# Exploring antibody variants against a multi-ubiquitin domain-containing protein

The target was a bacterial multi-ubiquitin domain-containing protein: MTDHTDMKEEDSGVEEVLDEIADLEEYAKLGKRPPLAKGYRIRVNGDAFVVHDPKPTGRAILTLAGLIPAEQYTLRVKLAGGKPRKVGLDEKVDLRHPGVEKFKALPRDQTEG

The starting antibody Fv, with VH and VL each numbered sequentially, was: VH: QVQLQESGPGLVKPSETLSLTCTVSGFSVSDYQAHWVRQAPGKGLEWLGVIYNEEYITYNTPFTSRLTISVDTSKNQFSLKLSSVTAADTAVYYCARMDKGLLDHWGQGTLVTVSS VL: EIVLTQSPDFQSVTPKEKVTITCRASQSVDKNLHWYQQKPDQSPKLLIKHASESVSGIPSRFSGSGSGTDFTLTINSLEAEDAATYYCQQRTDLPTTFGQGTKLEIK

Folding the sequences together gives this model.
Amino acid sequence: MTDHTDMKEEDSGVEEVLDEIADLEEYAKLGKRPPLAKGYRIRVNGDAFVVHDPKPTGRAILTLAGLIPAEQYTLRVKLAGGKPRKVGLDEKVDLRHPGVEKFKALPRDQTEG
Amino acid sequence: QVQLQESGPGLVKPSETLSLTCTVSGFSVSDYQAHWVRQAPGKGLEWLGVIYNEEYITYNTPFTSRLTISVDTSKNQFSLKLSSVTAADTAVYYCARMDKGLLDHWGQGTLVTVSS
Amino acid sequence: EIVLTQSPDFQSVTPKEKVTITCRASQSVDKNLHWYQQKPDQSPKLLIKHASESVSGIPSRFSGSGSGTDFTLTINSLEAEDAATYYCQQRTDLPTTFGQGTKLEIK
């Protein structure tokens, strides 16, 4: 008997998209995973930028911030409760990873010398 | 010395394509974002789009169907094409360089009038 | 899109006076707010960066303040050459947007 529809069968595998911008620093301070949203507010050297791709590359983040050529910079991500780590230029960063707080970019000569 | 100079026809007929070139000196077009901004007579500044190499291009939403921005590294030039123009596209068109997130150098601008 | 609203649209000003121009953003732009000066028949010129940081070659009488949504450009002791239209710009989100402009004229 398969005639009955499950009136309460919801598409629980589909996460609703937040109809606003998720601020990564605020979610990181709360220890919460950012929801799927139409955009994500990140901070690069203290300046706020909205990213609409939840998994940008390090190159895309530097380019958005106007720090180009990207090869002349190192990019680091600060995770809440952790030490900053280097982000590769072609590495995709999951902005929805719990604890992604902010980014710091420095000229490569400064970071290596 | 960093310089940008817009050039192209000053008069374009309605329904035709507006085509502009930004010729730059003092830097390589491969190293900086180029932005296009226009200003209708007596009005404010309107951002049109940005290019950095052929892989980073963004257009302002109203222009996505009509606007093409491109770069020619061999000529050290940026270009803009706006199709299906109307009188509403009459404006001074500027190219500008972005350095460290700032539009620090602008061309002198070129007036394009759309008139039959 | 982040809307920037400037005030006033127009002001007639007297030399040596202090002038303030405001810019209000529809969403927070933190300090990613920049000011430009456009004199008649000229291209825009970067005046103040990151809300309050000075720009090389710009007279010290120009200063900026603010963070988040409310910003002010101040001209201390206005000079005749400061007659121009002033624009704020945000770069937190694309499209980057400009305020509608504030025109200053000398009395």

Every structure and binding outcome here came from computation, and nothing was measured.

## Round 1: VL D30Y

VL D30, in CDR-L1, formed a salt bridge with target R43 and rested against target A48. Replacing it with tyrosine was predicted to be strongly detrimental, so the starting sequence remained the working design.

The variant could not be placed reliably on the target. Tyrosine is bulky and neutral, so a plausible cause was the loss of a negative charge beside the arginine.

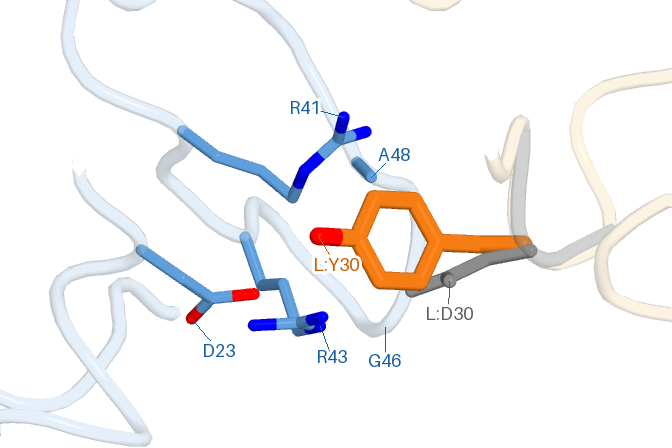
VL D30Y overlaid on the earlier pose near target R41, R43 and A48, with the old side chain gray, the new one orange and target residues blue. The close-ups each come from a single predicted structure, whose polar contacts are dashed; a bond that most other predictions lack is treated as absent in the text.

## Round 2: VL T92L

VL T92, in CDR-L3, lay against target A48 and F49 and hydrogen-bonded to the backbones of target A48 and V50. With leucine there, predicted affinity improved, and the variant became the working design.

Leucine gave up the bond to target A48, kept the backbone-to-backbone bond with V50, and spread across R41, A48, F49 and V50. Elsewhere, VL H50 lost its hydrogen bond to target D47. Broader packing on this largely nonpolar patch probably outweighed the polar losses.

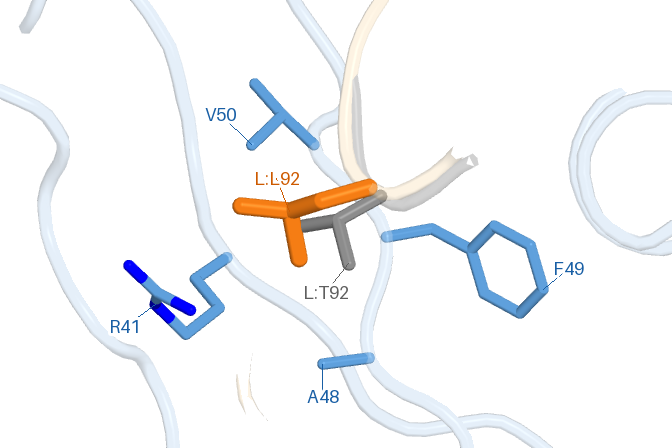
VL T92L beside target R41, A48, F49 and V50.

## Round 3: VH K100Q

VH K100, in CDR-H3, shared a backbone-to-backbone hydrogen bond with target G66. The glutamine variant was flagged as probably looser than the working design in the prediction, and lysine stayed.

The backbone bond survived, and VL H50 even regained its bond to target D47, so the contacts did not explain the decline.

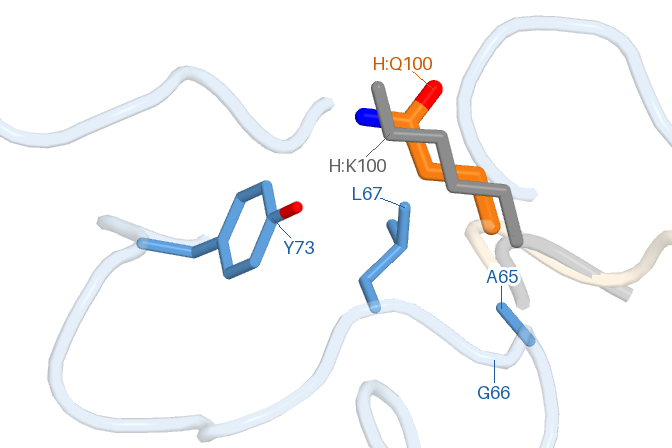
VH K100Q near target A65, G66, L67 and Y73.

## Round 4: VH V29I

VH V29, in CDR-H1, had no lasting contact with the target. The computed verdict on isoleucine was that it made little difference, and it was not carried forward.

Isoleucine did not engage the target either, which probably explained why this conservative swap mattered so little.

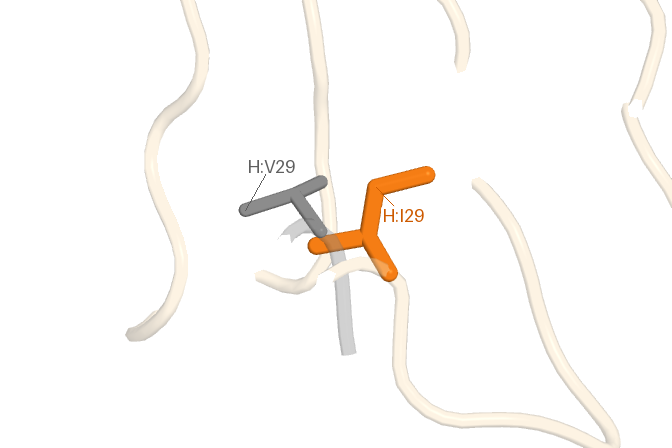
VH V29I, with no target residue close enough to show.

## Round 5: VH D99S

VH D99, in CDR-H3, only grazed target G66. Serine left predicted affinity essentially unaltered, and the working design kept its aspartate.

The shorter side chain made no consistent target contact, suggesting that neither the glancing touch nor the charge had contributed much.

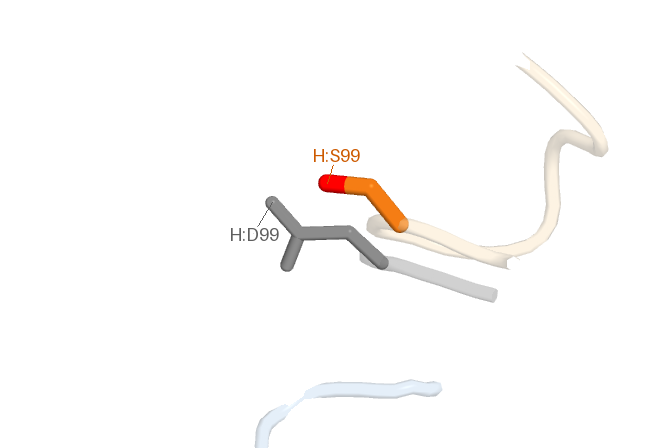
VH D99S, with no target residue in drawing range.

## Round 6: VH Y52H + VH G101K + VL S28T

VH Y52, in CDR-H2, leaned on target T63 and I68, and VH G101, in CDR-H3, brushed target A65 and G66. In CDR-L1, the backbone of VL S28 hydrogen-bonded to target R41. The combination was predicted to bind far more loosely than the working design and was dropped.

No dependable complex emerged. Histidine may have covered target I68 less well, or lysine may have crowded a spot suited to glycine, but the effects could not be separated.

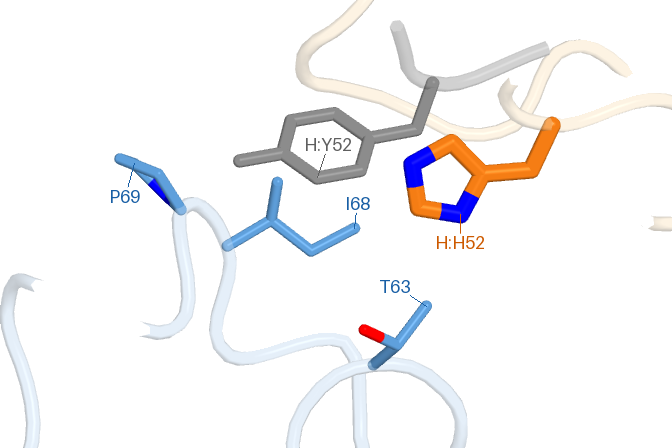
VH Y52H beside target T63, I68 and P69.

## Round 7: VH D31I + VL D30Y + VL D93E

VH D31, in CDR-H1, touched target P69, while VL D30 paired with target R43. VL D93, in CDR-L3, sat against target V50 and hydrogen-bonded to target H52. The modelled verdict on the trio was severely detrimental, and none was kept.

Its binding geometry was uncertain. VL D30Y had already done great harm alone and could have accounted for the result, leaving little to conclude about its companions.

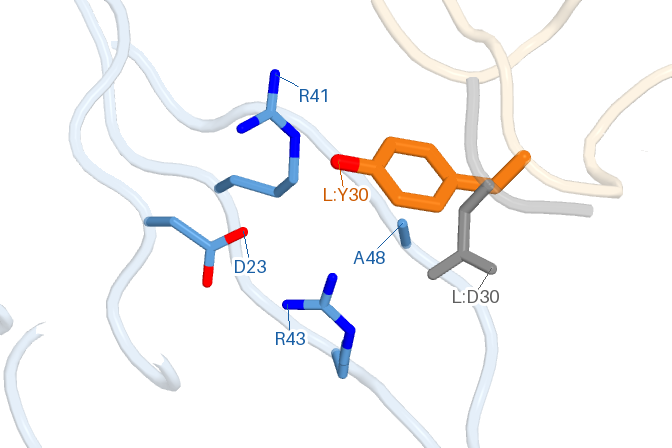
VL D30Y near target D23, R41, R43 and A48.

## Round 8: VH D31N + VH Y52W + VL D93M

These mutations altered VH D31 at target P69, VH Y52 at target T63 and I68, and VL D93 at target V50 and H52. Predicted affinity was badly compromised, and the working design stood.

The new contacts could not be assigned with confidence. Methionine would be a poor substitute for aspartate in bonding to histidine, and tryptophan needs more room than tyrosine, so either might have contributed.

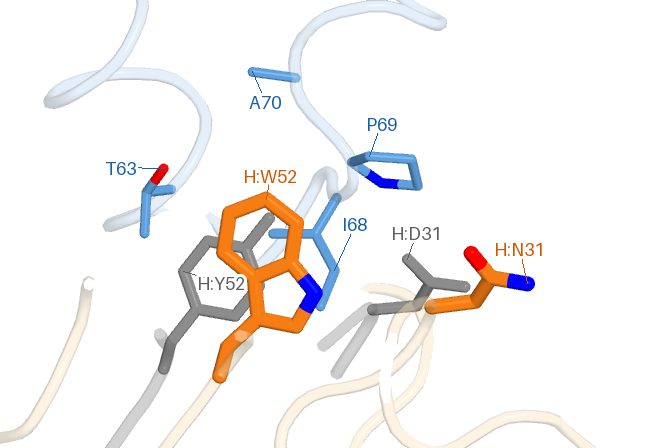
VH Y52W and VH D31N near target T63, I68, P69 and A70.

## Round 9: VH Y56H

VH Y56, in CDR-H2, rested on T63 in a target helix. The prediction flagged histidine as probably looser than the working design, so it was set aside.

Histidine made no steady contact with the target. Its smaller, more polar ring was presumably less able to cover the threonine.

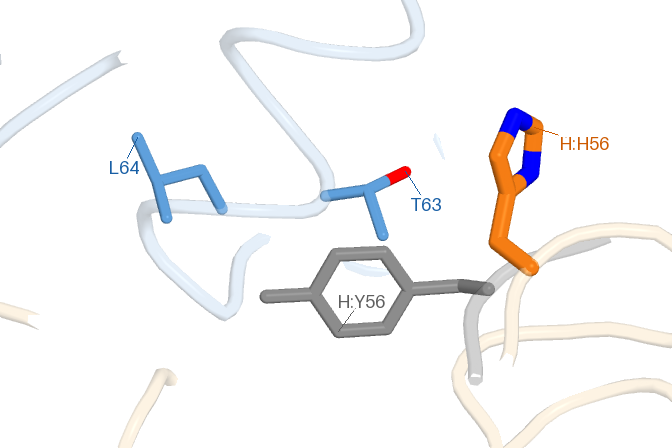
VH Y56H near target T63 and L64.

## Round 10: VH Y52W + VH K100Y + VL D30Y

VH Y52 contacted target T63 and I68, VH K100 met the backbone of target G66, and VL D30 held its salt bridge to target R43. Changing all three was computed to be highly detrimental, and the variant was discarded.

It had no trustworthy placement on the target. Losing the VL D30 charge was again a likely contributor, though the new VH aromatics could have added to the damage.

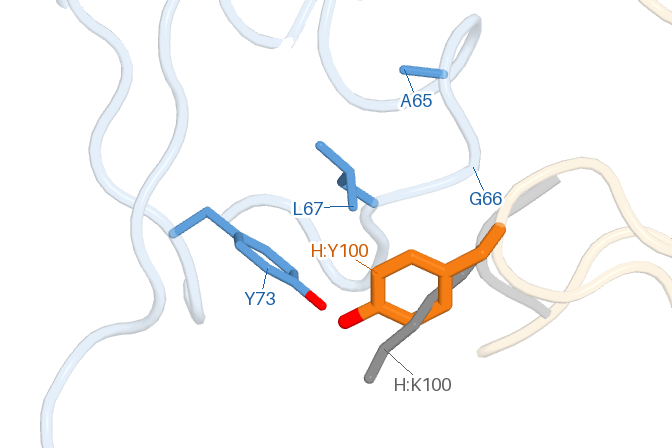
VH K100Y overlaid on the earlier pose near target A65, G66, L67 and Y73.

## Round 11: VH Q33S

VH Q33, in CDR-H1, hydrogen-bonded to the backbone of target T63. With serine, expected affinity fell, and glutamine was retained.

Serine lost that bond and only skimmed target I68. Both side chains can form hydrogen bonds, so the difference was probably reach.

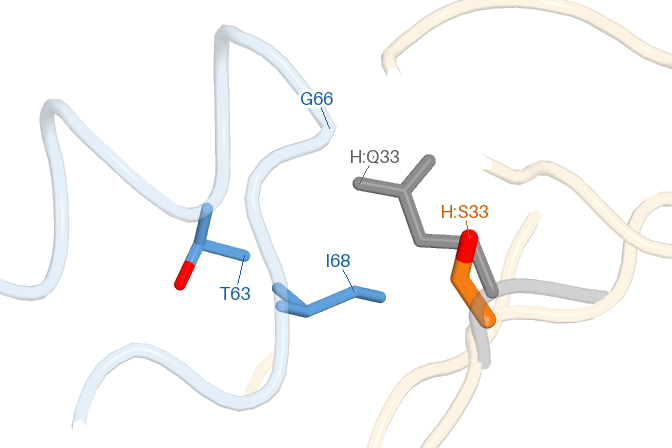
VH Q33S near target T63, G66 and I68.

## Round 12: VH D31K + VL N32F + VL R91G

VH D31 lay against target P69. VL N32, in CDR-L1, and VL R91, in CDR-L3, hydrogen-bonded to the target backbone at A48 and L64, respectively. This set was flagged as much looser than the working design in predicted binding and went no further.

No reliable arrangement was found. Neither phenylalanine nor glycine has a side chain that could replace those bonds, which offered a plausible explanation without singling out one mutation.

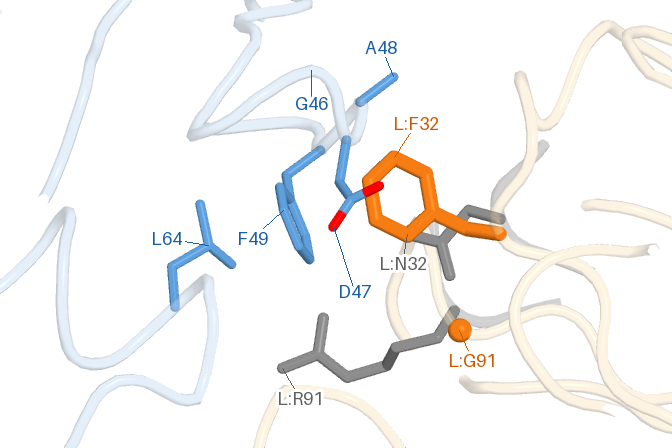
VL N32F and VL R91G overlaid on the earlier pose near target D47, A48, F49 and L64.

## Round 13: VH A34W + VH Y56F + VL L92Y

VH A34, in CDR-H1, had no stable target contact, VH Y56 rested on target T63, and VL L92 covered target R41, A48, F49 and V50. The computed verdict was beneficial, and all three mutations entered the working design.

VL Y92 covered the same patch and kept the backbone bond to target V50. VH F56 still met target T63 without a hydroxyl, while VH W34 made no lasting target contact. The bonds from VH K100 to target G66 and from VL S28 to target R41 disappeared.

The contacts alone did not explain the gain. Tyrosine may have filled its patch better, or tryptophan may have reshaped the antibody internally, but no single mutation could take the credit.

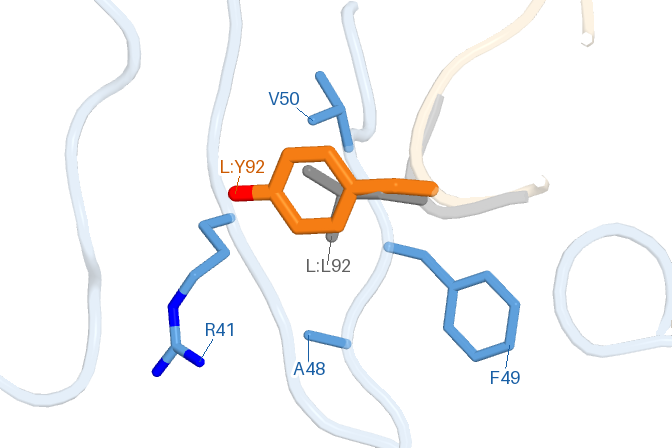
VL L92Y beside target R41, A48, F49 and V50.

## Round 14: VH Y52W + VL D30E + VL N32W

In the updated working design, VH Y52 touched target I68, VL D30 formed salt bridges with target R41 and R43, and VL N32 bonded to the backbone of target A48. Enlarging all three sharply reduced predicted affinity, and the changes were rejected.

The complex could not be modelled confidently. Glutamate preserved the charge, so crowding or the loss of the asparagine's bond seemed plausible causes.

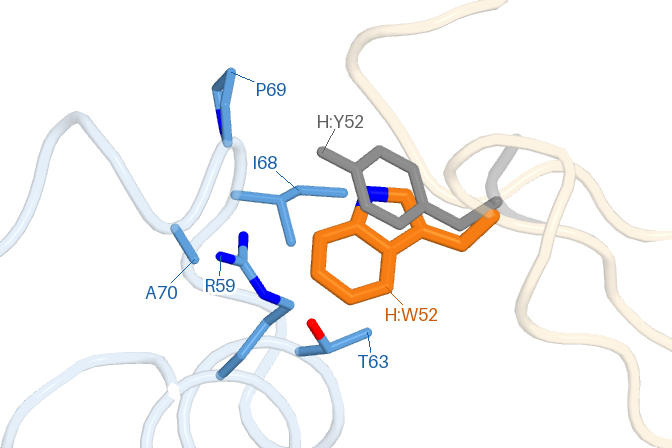
VH Y52W overlaid on the earlier pose near target R59, T63, I68 and P69.

## Round 15: VH Y52I + VL N32L + VL D93N

VH Y52 sat on target I68, VL N32 bonded to target A48, and VL D93 engaged target V50 and H52. The variant was expected to bind far more loosely than the working design and was not adopted.

Its position on the target remained unresolved. The VL mutations roughly preserved size while removing an amide and a charge, hinting that polar chemistry mattered, although losing the VH ring could also have been responsible.

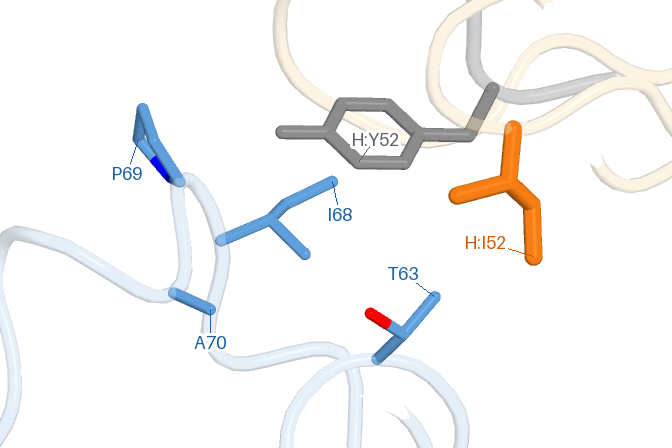
VH Y52I overlaid on the earlier pose near target T63, I68, P69 and A70.

## Round 16: VL D93T

VL D93, which touched target V50 and hydrogen-bonded to target H52, was now changed alone. Threonine was predicted to be very detrimental, so aspartate stayed.

No convincing bound structure resulted. A neutral, branched side chain probably could not reproduce the carboxylate's interaction with histidine. This sensitivity may also have contributed in rounds 7, 8 and 15.

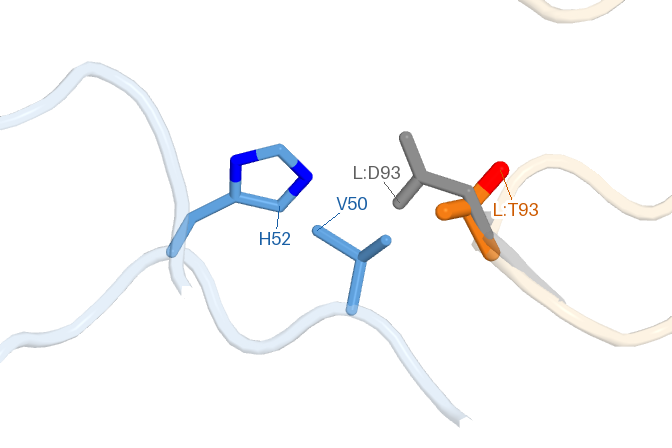
VL D93T overlaid on the earlier pose beside target V50 and H52.

## Round 17: VL D30N

VL D30 paired with target R41 and R43 while resting on target A48. With asparagine, modelled affinity was heavily compromised, and the working design was unchanged.

Asparagine still touched target A48, but the salt bridges were gone. Because it closely matches aspartate in size and shape, this was the clearest sign that the position depended on negative charge.

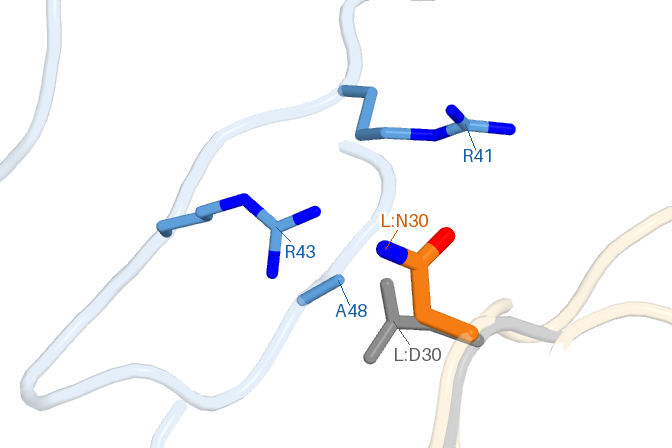
VL D30N beside target R41, R43 and A48.

## Round 18: VL N32W + VL H50N + VL D93K

VL N32 bonded to the backbone of target A48, VL H50 in CDR-L2 lightly brushed target D47, and VL D93 met target V50 and H52. The prediction flagged this variant as far looser than the working design, and it was left behind.

Its contacts were too uncertain to interpret. Reversing the charge at the sensitive VL D93 was a reasonable suspect, as was replacing a small amide with tryptophan.

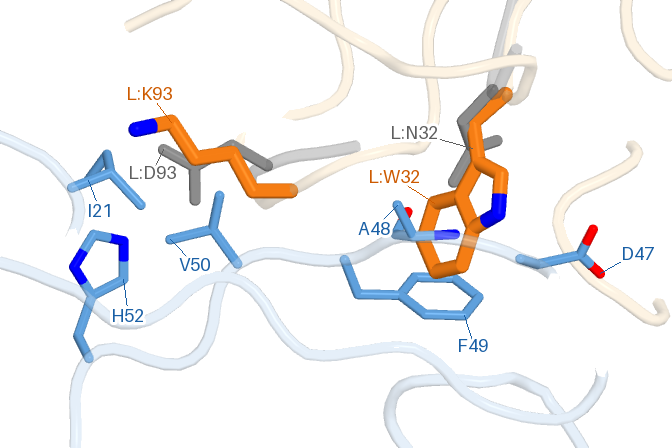
VL N32W and VL D93K overlaid on the earlier pose near target D47, A48, V50 and H52.

## The resulting design: VH A34W + VH Y56F + VL T92Y

The round 13 variant ranked best overall. It was predicted to be far better than the start, with moderate confidence in its modelled interface.

Its sequence was: VH: QVQLQESGPGLVKPSETLSLTCTVSGFSVSDYQWHWVRQAPGKGLEWLGVIYNEEFITYNTPFTSRLTISVDTSKNQFSLKLSSVTAADTAVYYCARMDKGLLDHWGQGTLVTVSS VL: EIVLTQSPDFQSVTPKEKVTITCRASQSVDKNLHWYQQKPDQSPKLLIKHASESVSGIPSRFSGSGSGTDFTLTINSLEAEDAATYYCQQRYDLPTTFGQGTKLEIK

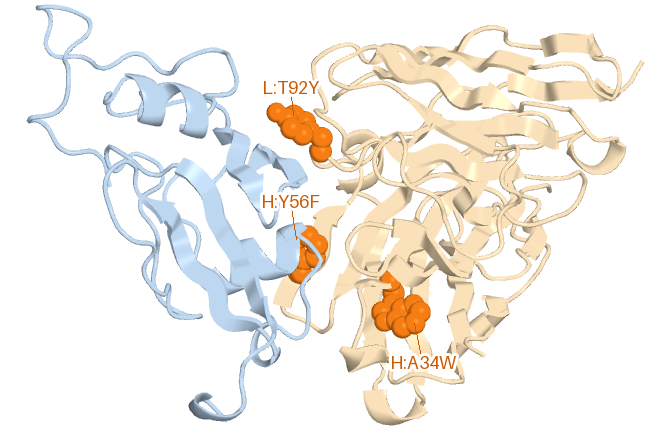
The whole final complex, with the target pale blue, the antibody pale orange and side chains that differ from the start as orange spheres.

## What this target wants from a binder

The predictions favored a large hydrophobic or aromatic side chain at VL 92, covering the target's strand residues R41, A48, F49 and V50. Leucine beat threonine, and tyrosine belonged to the best combination. Around it, they favored aspartate at VL 30, facing target R41 and R43, and at VL 93, facing target H52. VL N32 and VL R91 bonded to the target backbone, though neither was changed alone.

Along the target's helix and adjoining loop, the predictions favored glutamine's reach at VH 33 and a tyrosine or phenylalanine ring at VH 56, both directed at target T63. Tyrosine at VH 52 covered target I68, and its replacements appeared only in combinations that fared poorly.

The clearest changes to avoid were neutralizing VL D30 or VL D93, shortening VH Q33, and putting histidine at VH 56 or glutamine at VH 100. Combinations that disturbed several polar contacts at once were also consistently predicted to weaken binding.